A phenylalanine sits in a loop of our target, next to a histidine, on a surface rich in arginines. The target is a helix-hairpin-helix domain-containing protein from Actinomycetota, and its sequence is: MTTLRQLRNTATSLPDVTSGTHFGLEAYRVRGRVFASVTRDGRGVQLRLPEDAVAEIVASHPTAEPITRQDLTIGVRLPLADVDGRRLNDLVRRAWLSRAPQRLAAETPAAETAEPGVGELPTAIGRPATRALRQAGITTLEAVARHSRKELLALHGVGPKAIRVLAEVLGKRGSTFRGDESSDPSSAG

We start from this 94-residue minibinder: GRRAQVEFHLDLLEEAVRRYAPGFDPAKFRAFRDRKMARLERLLARLAAGEAEEGNPELDELIEDIIALRDMVKAAARAGPEALQYVGRVIETE

Predicted structure:
Amino acid sequence: MTTLRQLRNTATSLPDVTSGTHFGLEAYRVRGRVFASVTRDGRGVQLRLPEDAVAEIVASHPTAEPITRQDLTIGVRLPLADVDGRRLNDLVRRAWLSRAPQRLAAETPAAETAEPGVGELPTAIGRPATRALRQAGITTLEAVARHSRKELLALHGVGPKAIRVLAEVLGKRGSTFRGDESSDPSSAG
Amino acid sequence: GRRAQVEFHLDLLEEAVRRYAPGFDPAKFRAFRDRKMARLERLLARLAAGEAEEGNPELDELIEDIIALRDMVKAAARAGPEALQYVGRVIETE
């Protein structure tokens, strides 16, 4: 479950972001341009995004609604309850990227790390681990949870640091590696 | 120029307010207009001093917001009095 606090933390962690209001709503700006705002009831987020990104989001989140202005799609509105925290972080970063000056966007680590953040693997595991996992067909945290620590460590490029980060992220989602609950097969889920 | 562009969109917004929200206090719209013109003048001053970003994103946002608010006024008129009251409060606070 994504909270308003998580939204605020993610938005303010990005370069040159200021908080304020826009049309009476809590809003976040990069260099004067709104990229994210909170819905009036406090339960949703509105993100400025290009039309192709909005189409993808609407297709994957049934409760998402496009935001239009003069027949142009300029963003998306979605309930915070319907997006997990990792997906929210990605969407907020993409909104920031779409509104930030080109020079600032090119200088940020998010612009340089397009591959590690794609497909829901945490960027903190690094590019070598991300590449190794993807080469093994492990592109999501759900897929990571289907493997044991030992199996993942066997992948060239996946080291103890990557495993520690994955374990932490899985734990926050109420999940763990296969076989990790007690090493007891009888406790398998 | 840029001043004329902002003034053009403010004129269109004022016309929409007059047509679709006739009960809205003209003095409050004048205050809104003054705030937007003051923001414009500050942005132009920063540009002249060489302190503004390339492409003038803050000026683009100012213009975009005025256009959006005009659309909101029109939509609120179709939605009813509560929507018009909300848009009026937005004009008063923006």
């Amino acid at each position: 479950m994504t909270t308003l606090r998580q939204l605020r933390n993610t938005a303010t962690s990005l370069p040159d972001v200021t908080s304020g209001t826009h049309f009476g709503l809590e809003a976040y700006r990069v260099r004067g341009r709104v990229f994210a705002s909170v819905t009036r009831d406090g339960r949703g987020v509105q993100l400025r995004l290009p039309e192709d990104a909005v189409a993808e989001i609407v297709a994957s989140h049934p409760t998402a609604e496009p935001i239009t202005r003069q027949d142009l799609t300029i963003g998306v509105r979605l309930p915070l309850a319907d997006v997990d925290g990792r997906r929210l972080n990605d969407l907020v970063r993409r909104a920031w990227l779409s509104r930030a000056p080109q020079r600032l966007a090119a200088e940020t680590p998010a612009a340089e790390t397009a591959e590690p953040g794609v497909g829901e693997l945490p960027t903190a595991i690094g590019r070598p681990a991300t590449r190794a996992l993807r080469q093994a067909g492990i592109t999501t945290l759900e897929a990571v949870a289907r493997h044991s620590r030992k199996e993942l460590l066997a992948l060239h490029g996946v080291g103890p640091k990557a495993i520690r980060v994955l374990a932490e992220v899985l734990g926050k989602r109420g999940s763990t590696f296969r076989g990790d609950e007690s090493s007891d097969p009888s406790s398998a889920g | 120029g840029r001043r004329a562009q902002v003034e053009f969109h403010l004129d269109l917004l004022e016309e929409a307010v007059r047509r679709y929200a006739p009960g809205f206090d003209p003095a409050k719209f004048r205050a809104f207009r003054d705030r937007k013109m003051a923001r414009l003048e500050r942005l132009l001053a920063r540009l002249a001093a060489g302190e503004a970003e390339e492409g003038n994103p803050e000026l683009d946002e100012l213009i975009e917001d005025i256009i959006a608010l005009r659309d909101m006024v029109k939509a609120a008129a179709r939605a009813g009095p509560e929507a018009l009251q909300y848009v009026g409060r937005v004009i008063e606070t923006e």

All structures here are computed, and every outcome reflects a predicted score rather than a measured affinity.

That phenylalanine is the target's Phe23. Around it gather the binder's Asp65, Ala68, Leu69 and Met72 from helix 3, Tyr86 and Val90 from helix 4, and the terminal Glu94. The earlier part of helix 3 runs past the target's Arg31 and Arg33. Each variant is built on, and compared with, the best design so far, which we'll call the incumbent.

We begin with p.Val90Arg/p.Glu94Leu. Both original residues rest against the target's Phe23, and Glu94 also hydrogen-bonds to its backbone. The variant scores far below the incumbent and cannot be placed reliably on the target. A charge beside the ring or the missing hydrogen bond could each be responsible.

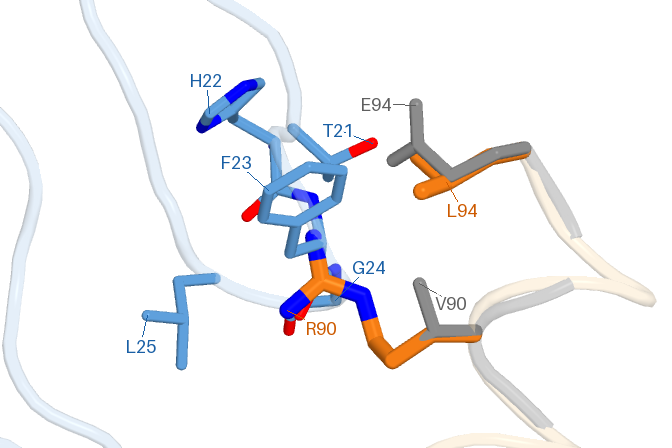
The p.Val90Arg/p.Glu94Leu variant is laid onto the earlier pose, with old side chains gray, new ones orange, and target residues Thr21 to Leu25 blue. Throughout, dashed lines are the polar contacts of just the one model drawn; the discussion ignores those that don't recur across predictions.

Now take p.Glu61Asp/p.Glu64Lys, in helix 3. Glu61 only grazes the target around Arg33 and Arg99, while Glu64 forms salt bridges with those two and Arg48. Predicted binding is much weaker, and no dependable arrangement emerges. A lysine facing arginines suggests repulsion, though the two changes aren't separated.

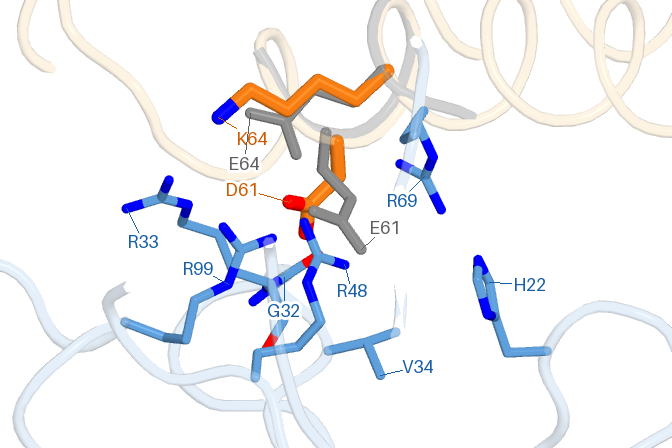
Here p.Glu61Asp/p.Glu64Lys is overlaid on the earlier pose near target Arg33, Arg48 and Arg99.

In p.Glu58Arg/p.Asp65Leu, on the same helix, Glu58 has no lasting partner, whereas Asp65 hydrogen-bonds to the target's His22 and nestles against it and Phe23. Predicted affinity decreases sharply, leaving the docking uncertain. The binder has given up two acids and gained a positive charge, which plausibly suits this basic surface poorly.

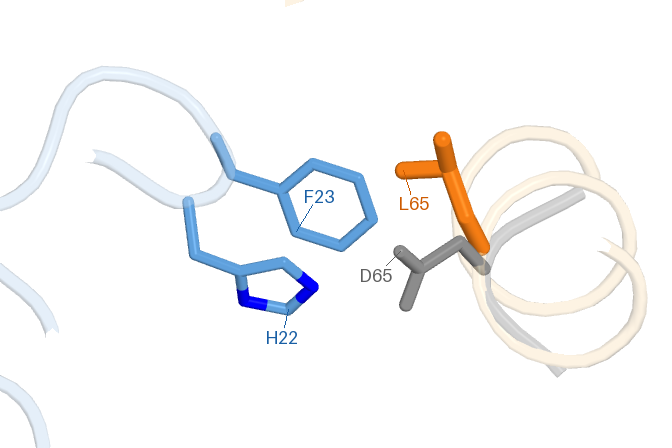
The p.Asp65Leu change is superimposed on the earlier pose beside target His22 and Phe23.

What about p.Glu53Trp/p.Tyr86Ile? Glu53, in helix 3, leans on the target's Arg31. Tyr86 hydrogen-bonds to the target's Phe23 backbone and lies against its Arg40. This variant scores below the incumbent, without a trustworthy placement. Isoleucine lacks tyrosine's hydroxyl, and tryptophan removes an acid near an arginine, so either might contribute.

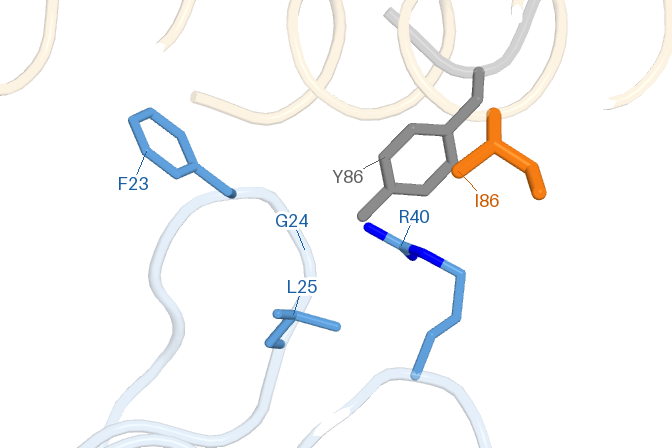
The p.Tyr86Ile change appears with target Phe23, Gly24, Leu25 and Arg40.

Next comes p.Asp65Leu alone, replacing the aspartate that meets the target's His22 and Phe23. It is predicted to bind far more weakly, and its position is unresolved. So this change does damage without any help from position 58. Leucine branches much as aspartate does but cannot accept a hydrogen bond, which points to the polar link with His22.

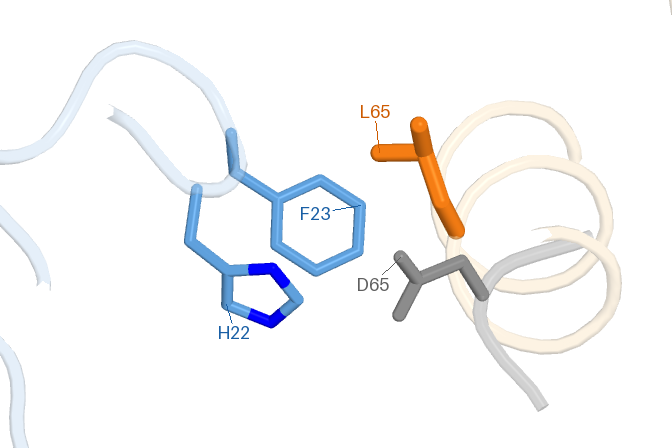
Target His22 and Phe23 are drawn beside p.Asp65Leu.

With p.Leu69Met/p.Glu94Ile, we alter two binder residues touching the target's Phe23, including the glutamate bonded to its backbone. Predicted affinity is lower, and the new contacts can't be read with confidence. Methionine stays hydrophobic while isoleucine forfeits the hydrogen bond, so I suspect position 94, though the pair can't prove it.

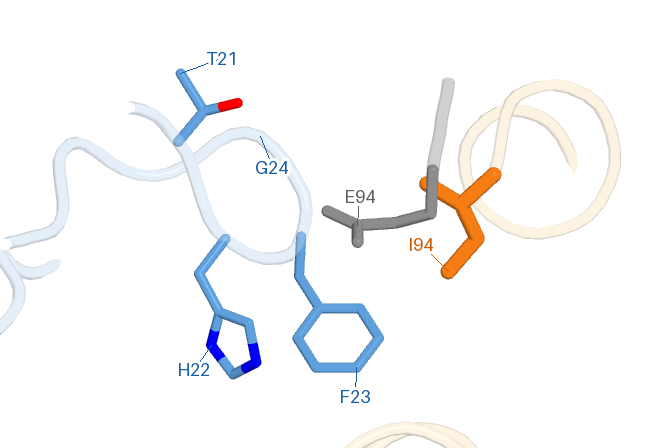
This view shows p.Glu94Ile with target Thr21, His22, Phe23 and Gly24.

Consider p.Asp65Val/p.Ile67Ser. Asp65, again, is the partner of the target's His22, and Ile67, nearby in helix 3, just brushes the target's Gln70. The pair scores far below the incumbent, with no settled fit. Another nonpolar residue at 65 may be enough to explain that, although serine could also destabilize the helix.

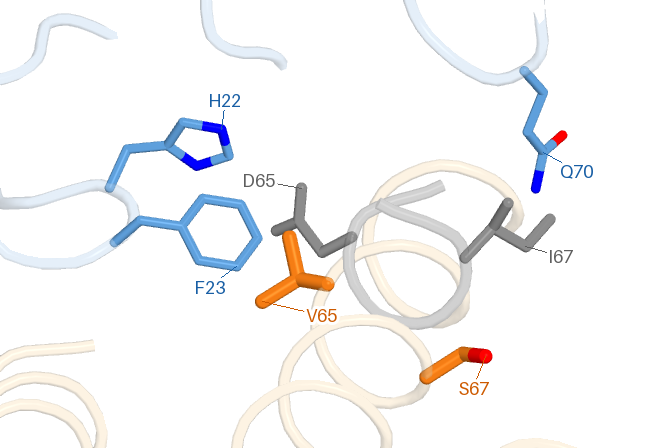
Here p.Asp65Val/p.Ile67Ser is seen with target His22, Phe23 and Gln70.

The variant p.Met72Trp/p.Val90Leu enlarges two side chains that meet the target's Phe23 from different helices. Predicted affinity decreases greatly, and the complex is poorly defined. Perhaps the space around the ring is already full, but we can't say which residue would crowd it.

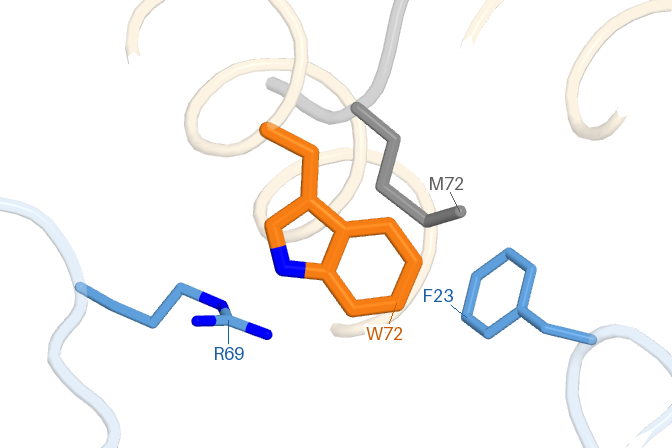
The p.Met72Trp change is shown with target Phe23 and Arg69.

Now p.Glu58Leu replaces the helix 3 glutamate that has no steady contact with the target. Predicted binding is much stronger, and this variant becomes the incumbent. Leu58 settles against the target's Gly32. Glycine leaves its backbone exposed, and leucine probably covers that patch at less cost than a charged group that must shed water.

The neighbors shift too. The binder's Glu54 now touches the target's Pro101, and its Glu64 loses the salt bridge to target Arg99, which now pairs with the binder's Glu61.

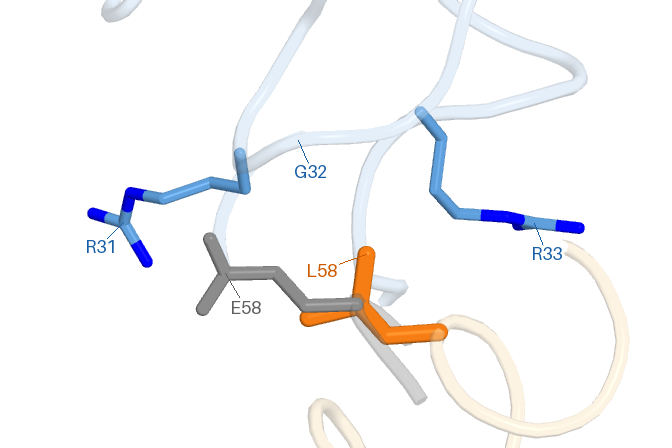
Target Arg31, Gly32 and Arg33 accompany p.Glu58Leu.

Carrying Leu58 forward, we come to p.Tyr86Arg, at the tyrosine that reaches the target's Phe23 backbone and Arg40. It is predicted to bind more weakly. Arg86 still lies against Arg40, but the hydrogen bond is gone and two positive charges sit close together. The binder's Arg89 loses its own close approach to Arg40, which apparently doesn't compensate.

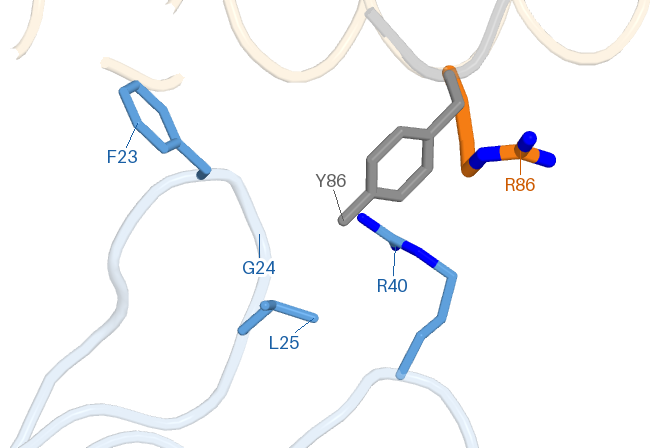
Here p.Tyr86Arg appears among target Phe23, Gly24, Leu25 and Arg40.

Turn to p.Glu61Lys. In this incumbent, Glu61 rests on the target's Arg33, hydrogen-bonds to its Val34 backbone and forms a salt bridge with its Arg99. Predicted affinity is far lower, and the binder finds no convincing position. Reversing the charge likely turns attraction to those arginines into repulsion.

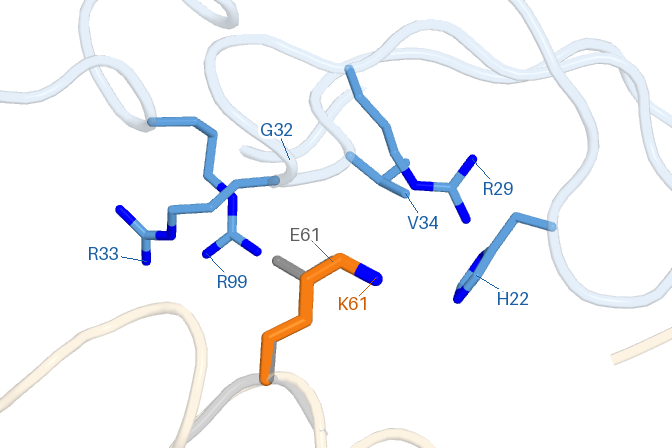
The p.Glu61Lys variant is laid onto the earlier pose near target Arg33, Val34 and Arg99.

Then we have p.Asp65Phe/p.Leu69Asn. Asp65 still holds the target's His22 and touches its Phe23, while the binder's Leu69 now only skims that ring. The variant scores far below the incumbent, and its contacts are uncertain. An aromatic ring seems no substitute for aspartate's hydrogen bond, although asparagine might also disturb the binder's own packing.

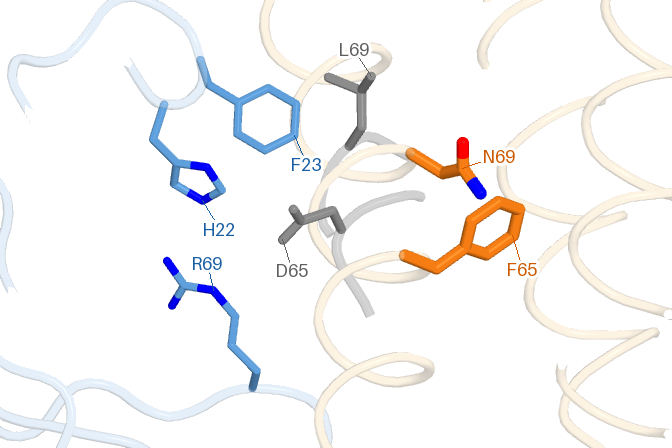
This close-up shows p.Asp65Phe/p.Leu69Asn with target His22, Phe23 and Arg69.

What happens with p.Glu64Ile, which replaces the glutamate bridged to the target's Arg48? Predicted affinity is essentially unchanged, and the incumbent stays. Ile64 makes only glancing contact with the target's Arg69, and the binder's Glu61 loses its hydrogen bond to target Val34. Neither that bond nor the Arg48 salt bridge seems essential here.

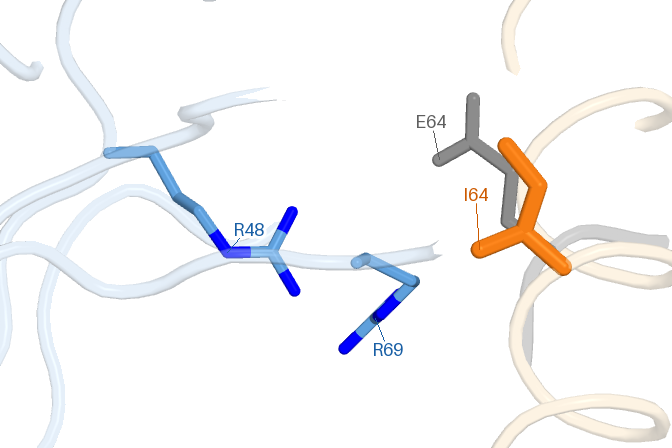
Target Arg48 and Arg69 are drawn with p.Glu64Ile.

At the binder's tail, p.Glu94Arg changes only the residue that lies on the target's Phe23 and bonds to its backbone. Predicted binding is far weaker, with no reliable geometry. Arginine's side chain donates hydrogen bonds where glutamate's accepts them. A need for an acceptor would also fit the earlier pairs containing leucine and isoleucine here.

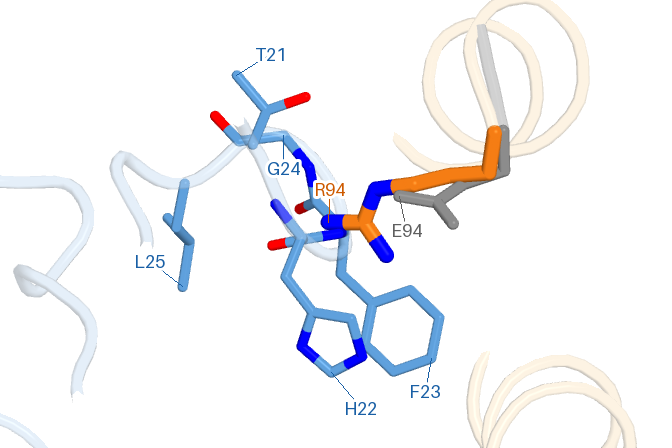
Here p.Glu94Arg is overlaid on the earlier pose beside target Thr21 to Leu25.

Back in helix 3, p.Glu61Phe puts a ring in place of the acid that engages the target's Arg33, Val34 and Arg99. Predicted affinity decreases steeply, and no clear docking remains. Aromatic rings can stack on arginine, but here that probably can't repay the lost salt bridge, or the ring may not fit.

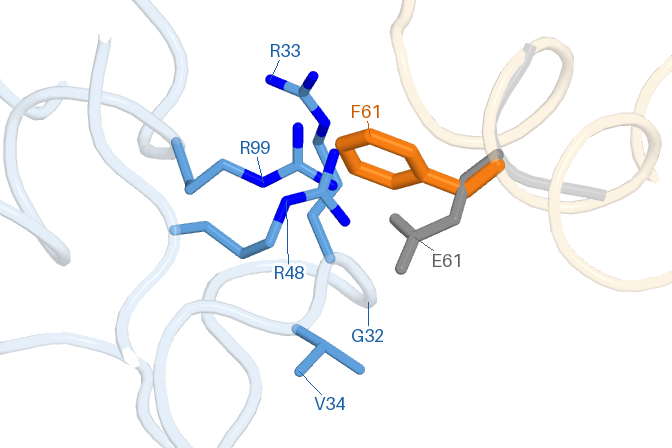
The p.Glu61Phe variant is superimposed on the earlier pose near target Arg33, Val34, Arg48 and Arg99.

In p.Glu61Tyr/p.Val90Ile, the same acid becomes tyrosine, and the valine against the target's Phe23 grows by one carbon. This variant is predicted to bind much more weakly, again without a secure placement. It echoes phenylalanine at 61, so we shouldn't assume that isoleucine is to blame.

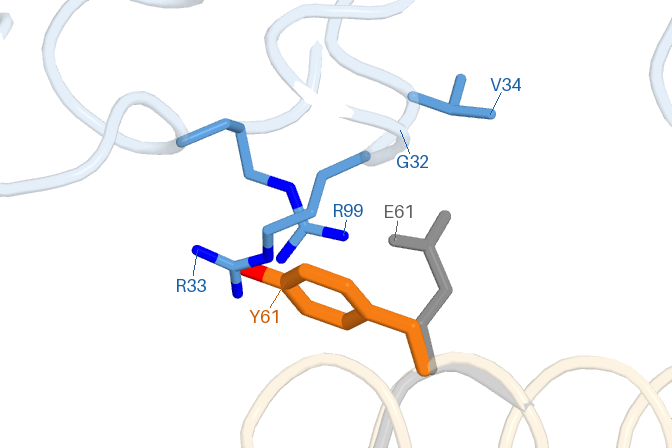
The p.Glu61Tyr change is set onto the earlier pose with target Gly32, Arg33, Val34 and Arg99.

Now consider p.Glu61Asp/p.Ala68Gln. It shortens the acid paired with the target's Arg99 and lengthens the alanine touching the target's Phe23 and Arg69. The variant scores above the incumbent and takes its place. Asp61 forms salt bridges with both Arg33 and Arg99 of the target, while Gln68 keeps alanine's partners.

Better charge placement, fuller packing or both could explain the gain, since neither change is tested alone. Asp61 also appears in the earlier pair with Lys64, which casts more suspicion on that lysine, although the backgrounds differ.

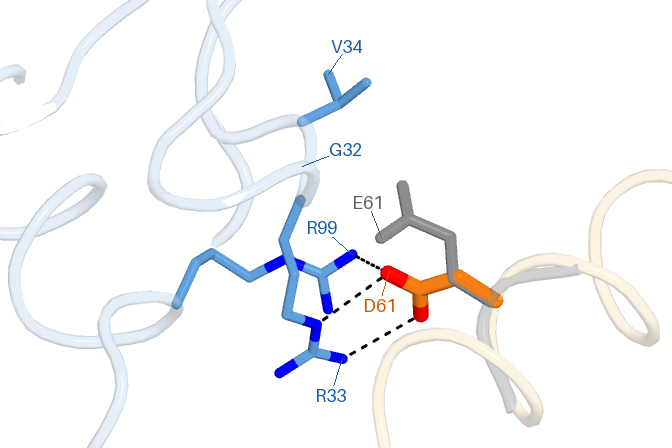
Here p.Glu61Asp is shown with target Gly32, Arg33, Val34 and Arg99.

The best design overall is therefore p.Glu58Leu/p.Glu61Asp/p.Ala68Gln, which scores far above the start and has a confidently predicted interface. Its sequence is: GRRAQVEFHLDLLEEAVRRYAPGFDPAKFRAFRDRKMARLERLLARLAAGEAEEGNPLLDDLIEDIIQLRDMVKAAARAGPEALQYVGRVIETE

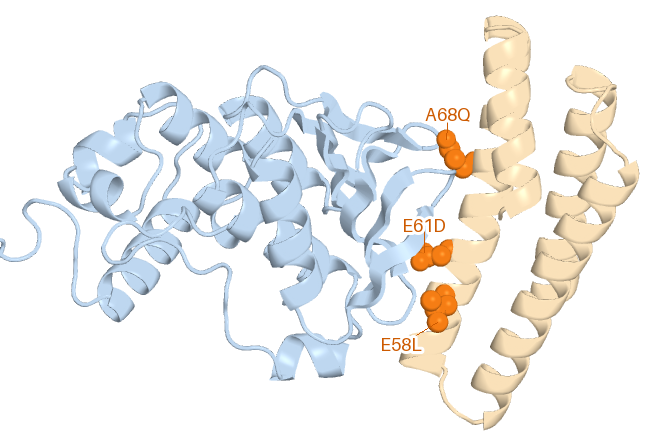
The whole final complex shows the target in pale blue and the binder in pale orange, with side chains that differ from the start as orange spheres.

So what does this target want? Around its His22 and Phe23, the predictions favor hydrogen-bonding partners on the binder: aspartate at 65, tyrosine at 86 and glutamate at 94. They also favor keeping Met72 and Val90 against the ring, though that evidence comes only from paired changes.

Along helix 3, they favor leucine at 58 over the target's Gly32, and an acid at 61 facing its Arg33 and Arg99, with the best result from aspartate together with glutamine at 68. The binder's Glu53, Glu54 and Glu64 end up paired with target Arg103, Arg31 and Arg69, respectively, although position 64 tolerates isoleucine in the design where it is tried.

The predictions argue against positive charge at binder positions 61, 86 and 94, and probably 64, against aromatic rings at 61 and hydrophobic residues at 65, and against enlarging 72 and 90 together.